Mutational study of a minibinder against PhaE

The target is the poly(3-hydroxyalkanoate) polymerase subunit PhaE from Anaerolineae, or possibly one domain of it.

Target sequence: MPNQDPKTDPFANMIQFYENWSKTWAQAMSDAASSKTFVETMGKQMETNMESLALARKQFNEIMEQALQQMSLPTRAEVTSLADRLTRVEMKLDDLDAKMDEMLDLLKKSK

Starting binder sequence: SSIVDLAEKDVEILQKMAKDNPDIQARLEEARKKLERLRGKDDEEARLELMSIMLTNMMIMIEIASQ

Predicted structure:
């Protein structure tokens, strides 16, 4: 089932964060004087989003474990396809982790 | 669908603001192509790819704001 608690749905959380980010950035660029305030404010909010990404990884692992337990007589092709998909999803989650760490570094170095 | 529209709008704005930065232009053009392929998709891989595009746009916003 999709998340019934919006505060634990990592995709919904990222969408809301992006919408707020885009709006706040546009305001900061319009106001000429606001770039440093933008960096400070968004840095704090990014740390909260890293916790949401950790939750997403945990939820994905639980969903995959349950799906594997429900497979009753998989073909070799089905097992290979699932393994490939799991690998791609894990790589994308690792990439998201790395991008969020890089963003935190950029926000800390910006003046 | 509305989040894909917002991300595409941001790509256009960022491309205009960074006209003279070829690295940023290349990153934004790749994001645009991915957004076109993701429109209408809602599976888990599409959601993760969209999150990656949103993060890329946010990184570019930081880079522009920091200059």
């Amino acid at each position: 089932m999709p998340n019934q608690d919006p505060k634990t749905d990592p995709f919904a959380n990222m969408i809301q964060f992006y919408e707020n980010w885009s709006k706040t950035w546009a305001q900061a660029m319009s106001d000429a004087a606001s770039s440093k305030t933008f960096v400070e404010t968004m840095g704090k909010q990014m740390e909260t989003n890293m916790e949401s990404l950790a939750l997403a990884r945990k939820q994905f692992n639980e969903i995959m474990e349950q799906a594997l337990q429900q497979m009753s007589l998989p073909t070799r092709a089905e097992v290979t396809s699932l393994a490939d998909r799991l690998t791609r999803v894990e790589m994308k989650l690792d990439d998201l982790d790395a991008k969020m760490d890089e963003m935190l570094d950029l926000l800390k170095k910006s003046k | 669908s509305s989040i894909v529209d917002l991300a595409e709008k941001d790509v256009e704005i960022l491309q205009k603001m960074a006209k003279d930065n070829p690295d940023i232009q290349a990153r934004l053009e790749e994001a645009r192509k991915k957004l076109e392929r993701l429109r209408g998709k809602d599976d888990e891989e599409a959601r993760l790819e969209l999150m990656s595009i949103m993060l890329t746009n946010m990184m570019i916003m930081i880079e522009i704001a920091s200059q």

All structures and binding effects described here are inferred by computation, not observed in experiments.

Round 1 introduces E45D into the starting binder, where Glu45 forms a salt bridge with target Arg88. Predicted binding is unchanged relative to the parent, meaning the best design so far, and the mutation is dropped. Asp45 pairs with both Arg88 and Lys92 of the target, so either acid seems to suit this basic patch.

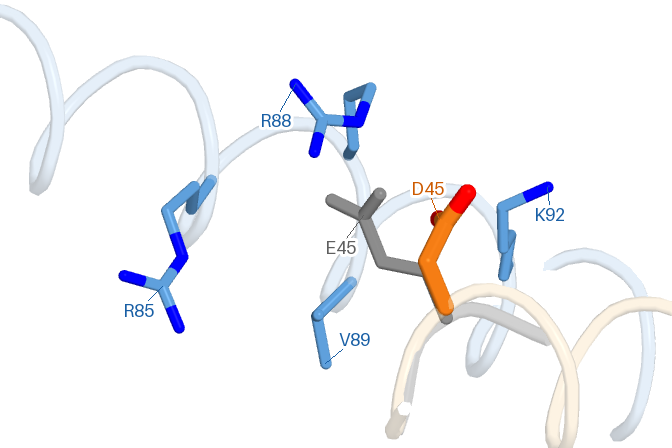
E45D near target Arg88 and Lys92, with the old side chain in gray, the new one in orange and target residues in blue. Dashes in these pictures mark polar contacts in a single prediction; the text goes by what most predictions agree on, which may be fewer bonds.

Round 2 tests S52E, replacing a serine that hydrogen-bonds to target Lys99. With S52E in place, the binder is predicted to match the parent, which stays. Glu52 forms a salt bridge with target Lys92 while binder Glu49 loses its own, probably exchanging one ion pair for another.

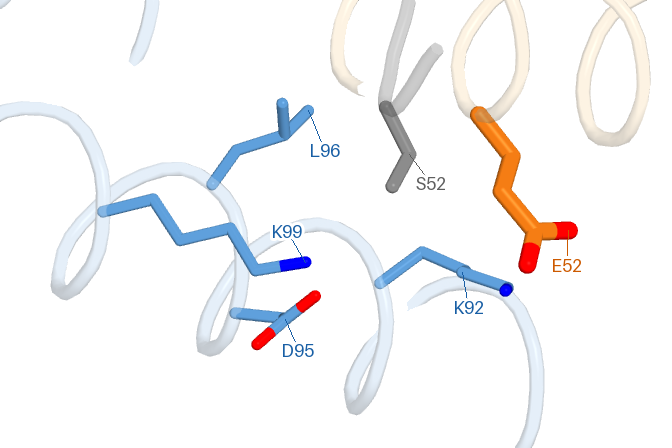
S52E with target Lys92, Asp95, Leu96 and Lys99.

Round 3 combines M51L and T56Y. Binder Met51 lies against target Phe11, Met14 and Leu96, while Thr56 only grazes target Lys99. The pair seems inconsequential for predicted binding and is not kept. Leu51 retains the same hydrophobic partners, and the larger Tyr56 still scarcely reaches the target.

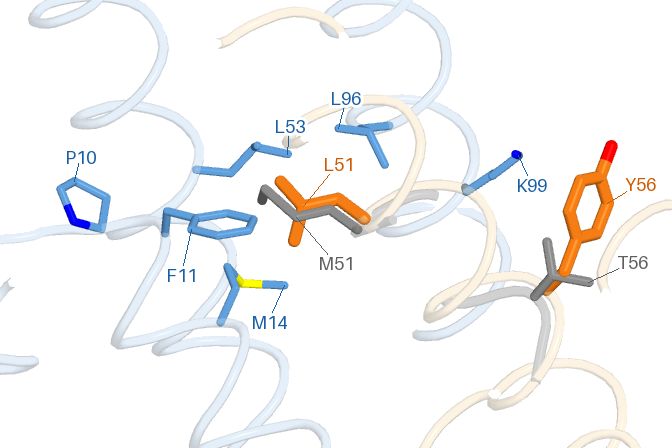
M51L and T56Y with target Phe11, Met14, Leu96 and Lys99.

Round 4 makes M61R, at a methionine resting on target Ser22 and Trp25, with a backbone hydrogen bond to the latter. If M61R is applied, binding is expected to go up, and this variant becomes the parent. Arg61 lies against target Trp21 and Trp25. Arginine can offer aromatic rings both an aliphatic stem and a positive charge, which may explain the gain.

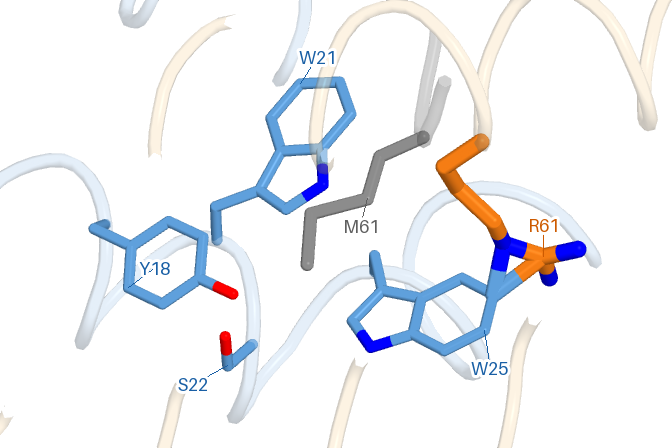
M61R with target Trp21, Ser22 and Trp25.

Round 5 pairs A7M with M58L. Binder Ala7 touches target Tyr18, and Met58 contacts target Phe17, Tyr18, Trp21 and Met103. All told, the variant is predicted to bind more strongly, and both mutations are carried forward. Met7 stays on Tyr18, while Leu58 keeps the aromatic partners but leaves Met103. The less flexible leucine may fit this cluster better, although the round cannot divide the credit.

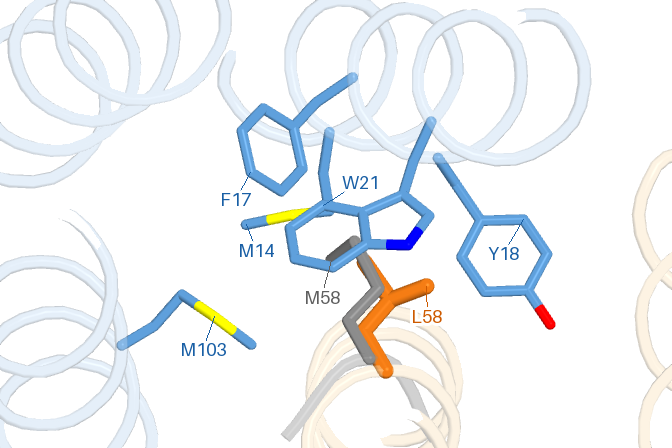
M58L with target Phe17, Tyr18, Trp21 and Met103.

Round 6 tests E49D. In the parent, Glu49 touches target Lys92 without forming a salt bridge. Predicted binding improves, and the mutation is retained. Asp49 does form that bridge, suggesting that the shorter side chain places its carboxylate better.

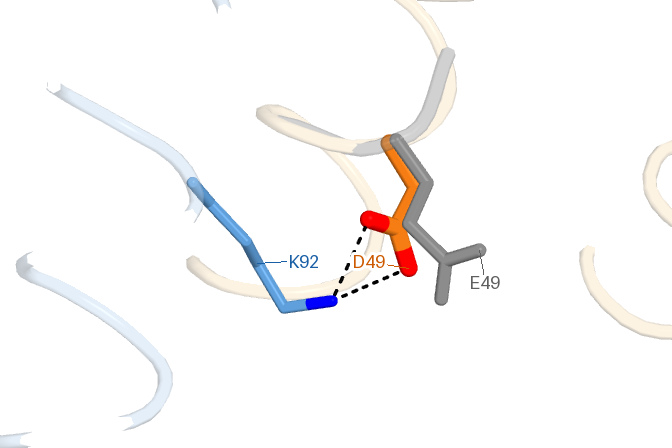
E49D with target Lys92.

Round 7 combines N57L and A65V. Binder Asn57 hydrogen-bonds to target Tyr18, and Ala65 sits against target Trp25. With both in place, the binder is predicted to underperform the parent by a wide margin, so neither is kept. Val65 additionally reaches target Met29, while Leu57 touches Tyr18 but cannot hydrogen-bond to it. That missing bond is a plausible cost, though either mutation could contribute.

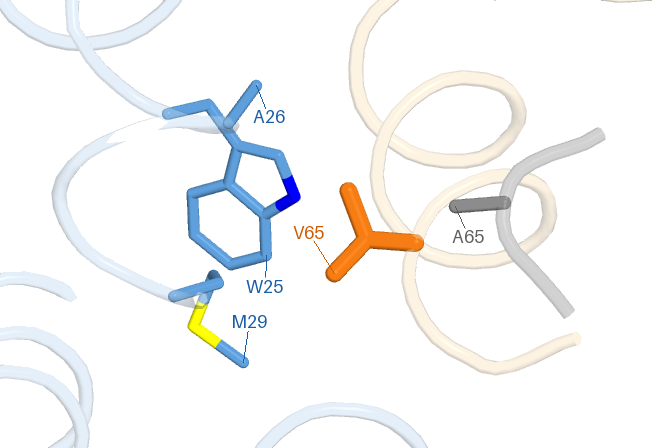
A65V with target Trp25, Ala26 and Met29.

Round 8 pairs L6R with A65V, at binder residues that contact target Tyr18 and Trp25, respectively. Together they appear to make no difference to computed binding, and the parent stands. Arg6 only brushes target Tyr18 and Glu19, and Val65 remains on Trp25. Neither gains a firm new partner, although opposing effects could be cancelling.

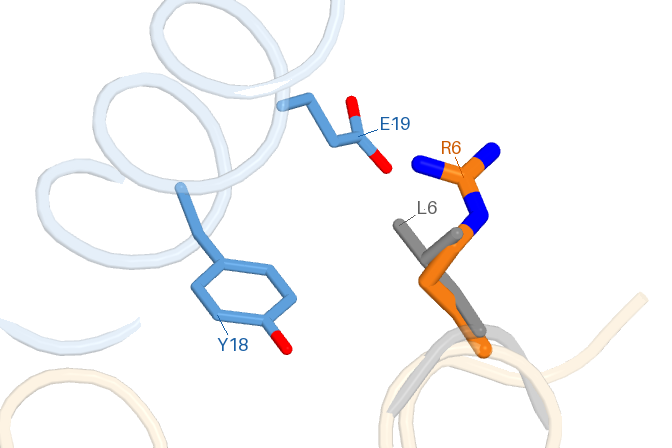
L6R with target Tyr18 and Glu19.

Round 9 introduces L48I and D49N. Binder Leu48 contacts target Lys92, Leu93 and Leu96, and Asp49 bridges to Lys92. If both are applied, binding is expected to fall sharply, and they are discarded. Ile48 loses Leu96, and the neutral Asn49 offers Lys92 a hydrogen bond in place of an ion pair. Poorer packing, lost charge or both may be responsible.

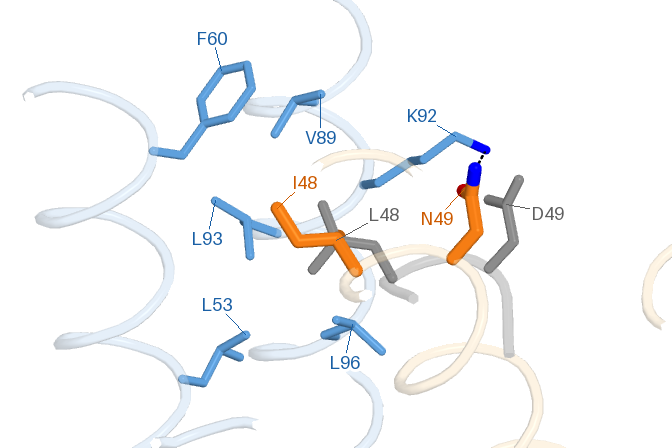
L48I and D49N with target Lys92, Leu93 and Leu96.

Round 10 tests N57L alone, again replacing the asparagine that hydrogen-bonds to target Tyr18. This variant is predicted to bind more weakly and is not kept. Leucine preserves contact with the tyrosine but has no polar group, which points to the hydrogen bond as the useful feature.

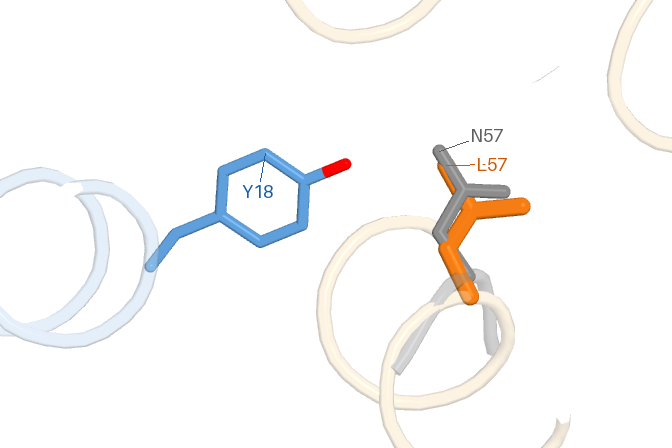
N57L with target Tyr18.

Round 11 tests A65V alone, at the alanine beside target Trp25. Predicted binding weakens relative to the parent, which is retained. Val65 touches target Trp25 and Met29, so lost contacts do not explain the result. One possibility is that the β-branched valine suits the binder's helix less well than alanine, a cost perhaps masked in round 8.

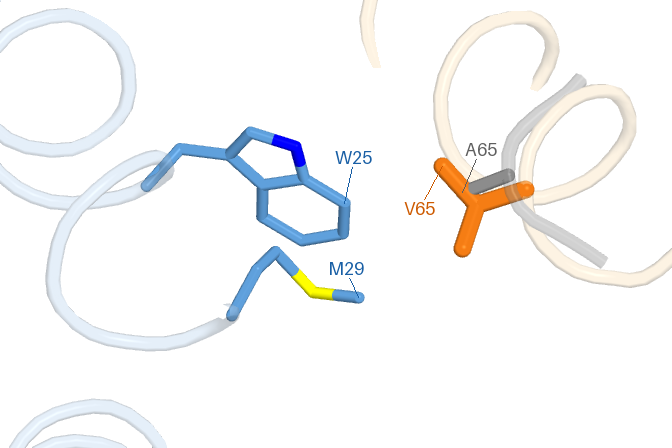
A65V with target Trp25 and Met29.

Round 12 combines L6R and E44K. Binder Leu6 rests on target Tyr18, while Glu44 has no consistent partner on the target. With these mutations, the binder is predicted to outperform the parent and replaces it. Arg6 forms a salt bridge with target Glu19, and Lys44 touches target Ala67. The pose also shifts, taking binder Glu45 from target Arg88 to Arg85 and bringing binder Leu48 against target Arg85 and Leu86. The new ion pair and the altered seating may both help, but neither mutation is tested alone.

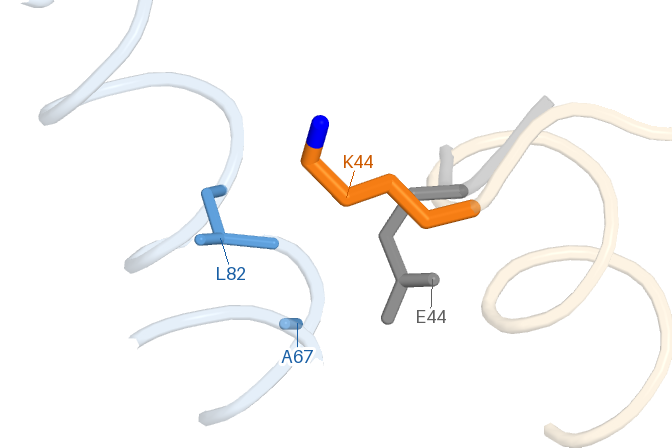
E44K with target Ala67 and Leu82, with the old binder superposed on the new pose.

Round 13 makes T56I, at a threonine that now hydrogen-bonds to target Lys92. The mutation seems unfavorable to predicted binding and is dropped. Ile56 touches target Lys99 instead, and the pose shifts, returning binder Glu45 to target Arg88. The hydroxyl may help hold the parent's pose, a role it did not have in round 3.

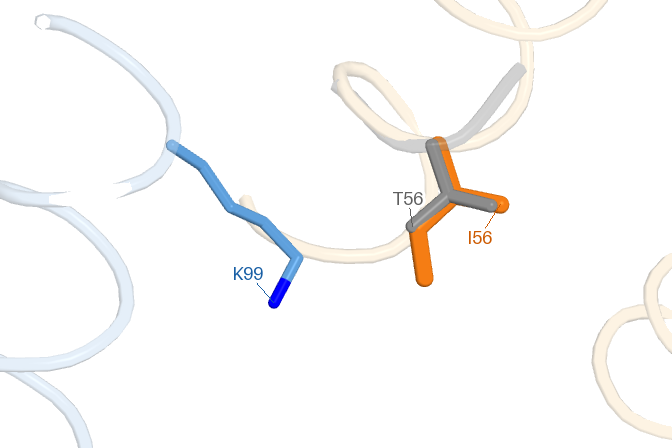
T56I with target Lys99, with the old binder superposed on the new pose.

Round 14 tests R47F, replacing an arginine that lies against target Phe11. If R47F is applied, binding is expected to drop steeply, so the parent stays. Phe47 keeps Phe11 and adds target Met14, Phe60, Ile63 and Met64, but binder Arg6, Met7 and Lys44 lose packing against target Glu19, Tyr18 and Ala67, respectively. The ring may gain its hydrophobic contacts at the expense of the wider fit.

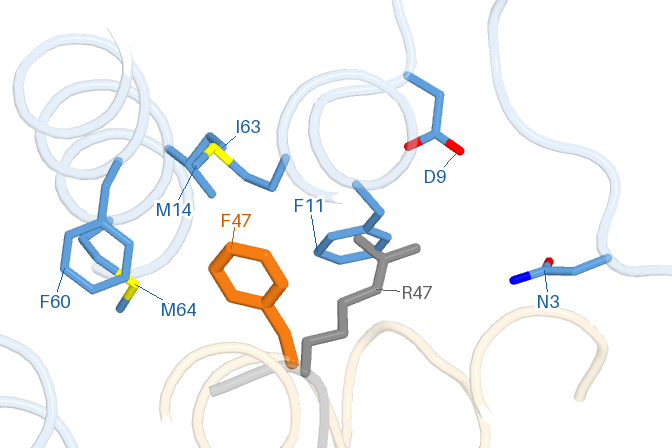
R47F with target Phe11, Met14, Phe60, Ile63 and Met64.

Round 15 makes R61F, where binder Arg61 now contacts target Ser22 and Trp25. Overall, the variant is predicted to bind more weakly and is set aside. Phe61 extends to target Ala26 and Met29, while binder Arg6 loses its salt bridge to target Glu19. Since arginine is favored over both methionine and phenylalanine, hydrophobic bulk alone is probably not what this site rewards.

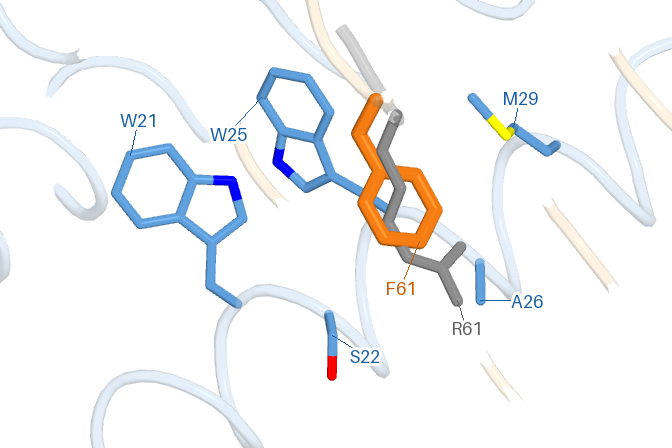
R61F with target Ser22, Trp25, Ala26 and Met29.

Round 16 applies L58M, restoring the starting residue where binder Leu58 contacts target Phe17, Tyr18, Trp21 and Leu96. Predicted binding is greatly weakened, and leucine stays. Met58 keeps the aromatic partners but trades Leu96 for target Met103, and the pose shifts. This isolates position 58 and suggests that the shape of leucine helps seat the binder, consistent with round 5.

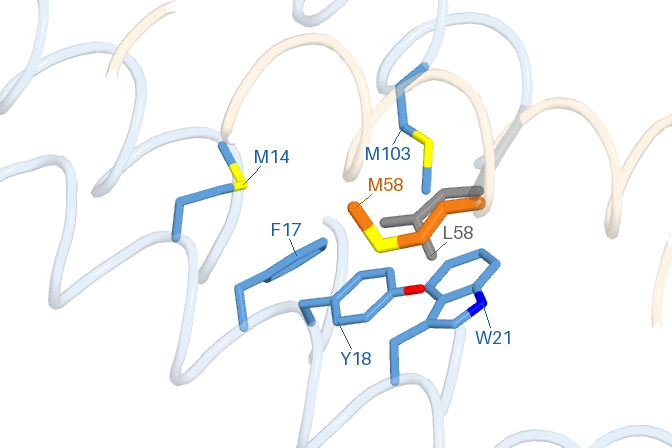
L58M with target Phe17, Tyr18, Trp21 and Met103, with the old binder superposed on the new pose.

Round 17 tests N57L in the current parent, where Asn57 still hydrogen-bonds to target Tyr18. The mutant is predicted to fall far short of the parent and is discarded. Leu57 touches the tyrosine without the bond, binder Asp10 loses its packing on the same residue, and the pose shifts. The polar contact thus seems to matter in both parents.

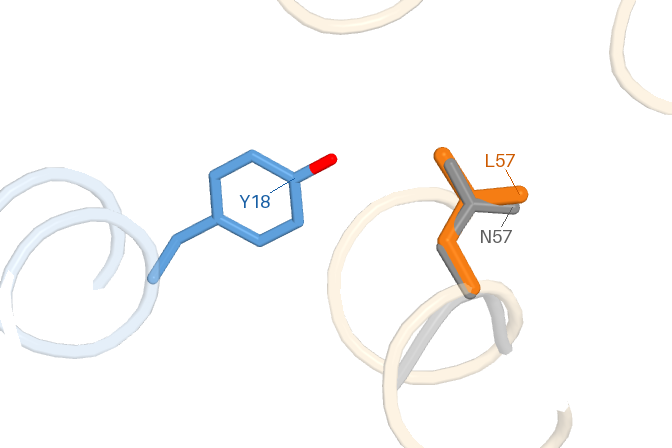
N57L with target Tyr18, with the old binder superposed on the new pose.

Round 18 introduces L50M, at a leucine that makes only glancing contact with target Phe11. The mutation appears inconsequential for predicted binding and is not kept. Met50 does settle against Phe11, but this contact probably adds little to a ring already engaged by binder Arg47 and Met51.

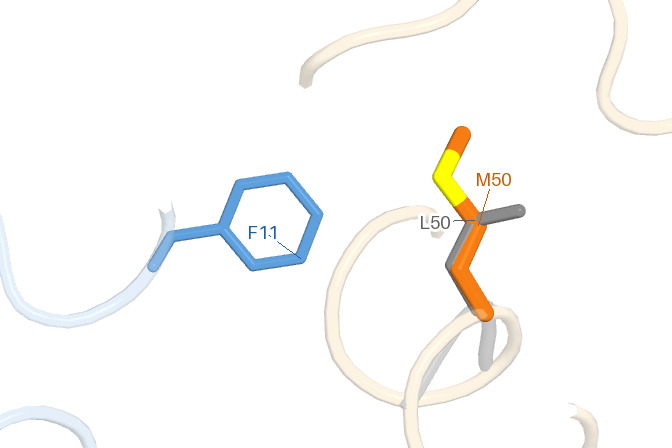
L50M with target Phe11.

Round 19 combines D49N and L58Y. Binder Asp49 now forms a salt bridge with target Arg85, and Leu58 contacts target Phe17, Tyr18, Trp21 and Leu96. If both are applied, binding is expected to decline sharply, and the parent is retained. The binder takes a different pose, in which Asn49 has no stable partner and Tyr58 touches target Phe17, Trp21 and Val89. The lost charge and the larger ring are both plausible causes, and this round cannot separate them.

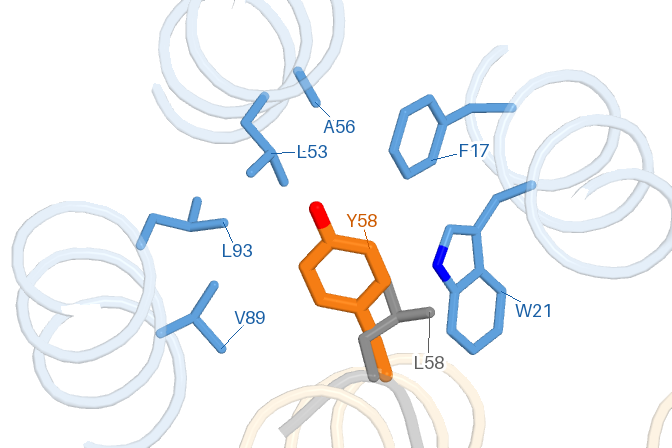
L58Y with target Phe17, Trp21 and Val89, with the old binder superposed on the new pose.

The best design overall comes from round 12 and carries L6R, A7M, E44K, E49D, M58L and M61R. It is predicted to bind far better than the starting binder, with a confidently modelled interface.

Final binder sequence: SSIVDRMEKDVEILQKMAKDNPDIQARLEEARKKLERLRGKDDKEARLDLMSIMLTNLMIRIEIASQ

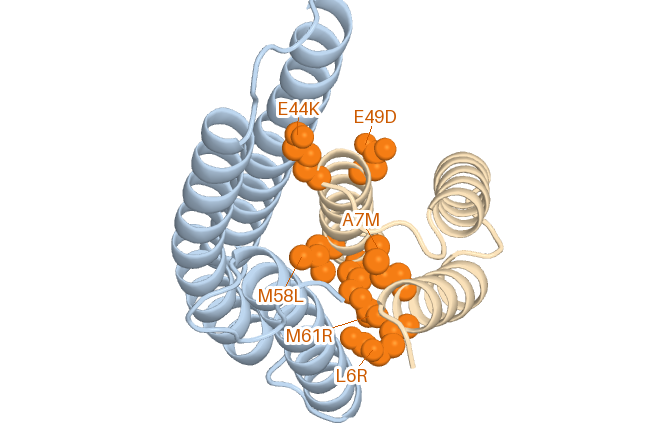
The final complex, with the target in pale blue, the binder in pale orange and side chains that differ from the start as orange spheres.

The predictions favor a binder whose third helix presents a well-fitted hydrophobic face to this target. Binder Leu48, Met51, Met54, Leu55, Leu58 and Ile62 cover a surface that includes target Phe11, Met14, Phe17, Tyr18, Trp21, Val89 and Leu96, with leucine clearly preferred to methionine at position 58. Polar side chains are favored alongside this face: binder Asn57 hydrogen-bonding to target Tyr18, Thr56 to target Lys92, and Arg61 lying against target Trp25. The target's basic patch appears to suit a short acid at binder position 49, which pairs with Lys92 or Arg85 according to the pose. Binder Arg6, facing target Glu19, and Lys44 are favored as a pair.

The predictions tolerate conservative changes at binder positions 45 and 50, at least in the parents tested. They disfavor hydrophobic replacements for binder Asn57 and Thr56, phenylalanine at 47 or 61, valine alone at 65, and both combinations that neutralize Asp49. Extra hydrophobic contact is not in itself rewarded, and the favored designs combine close packing with specific polar partners.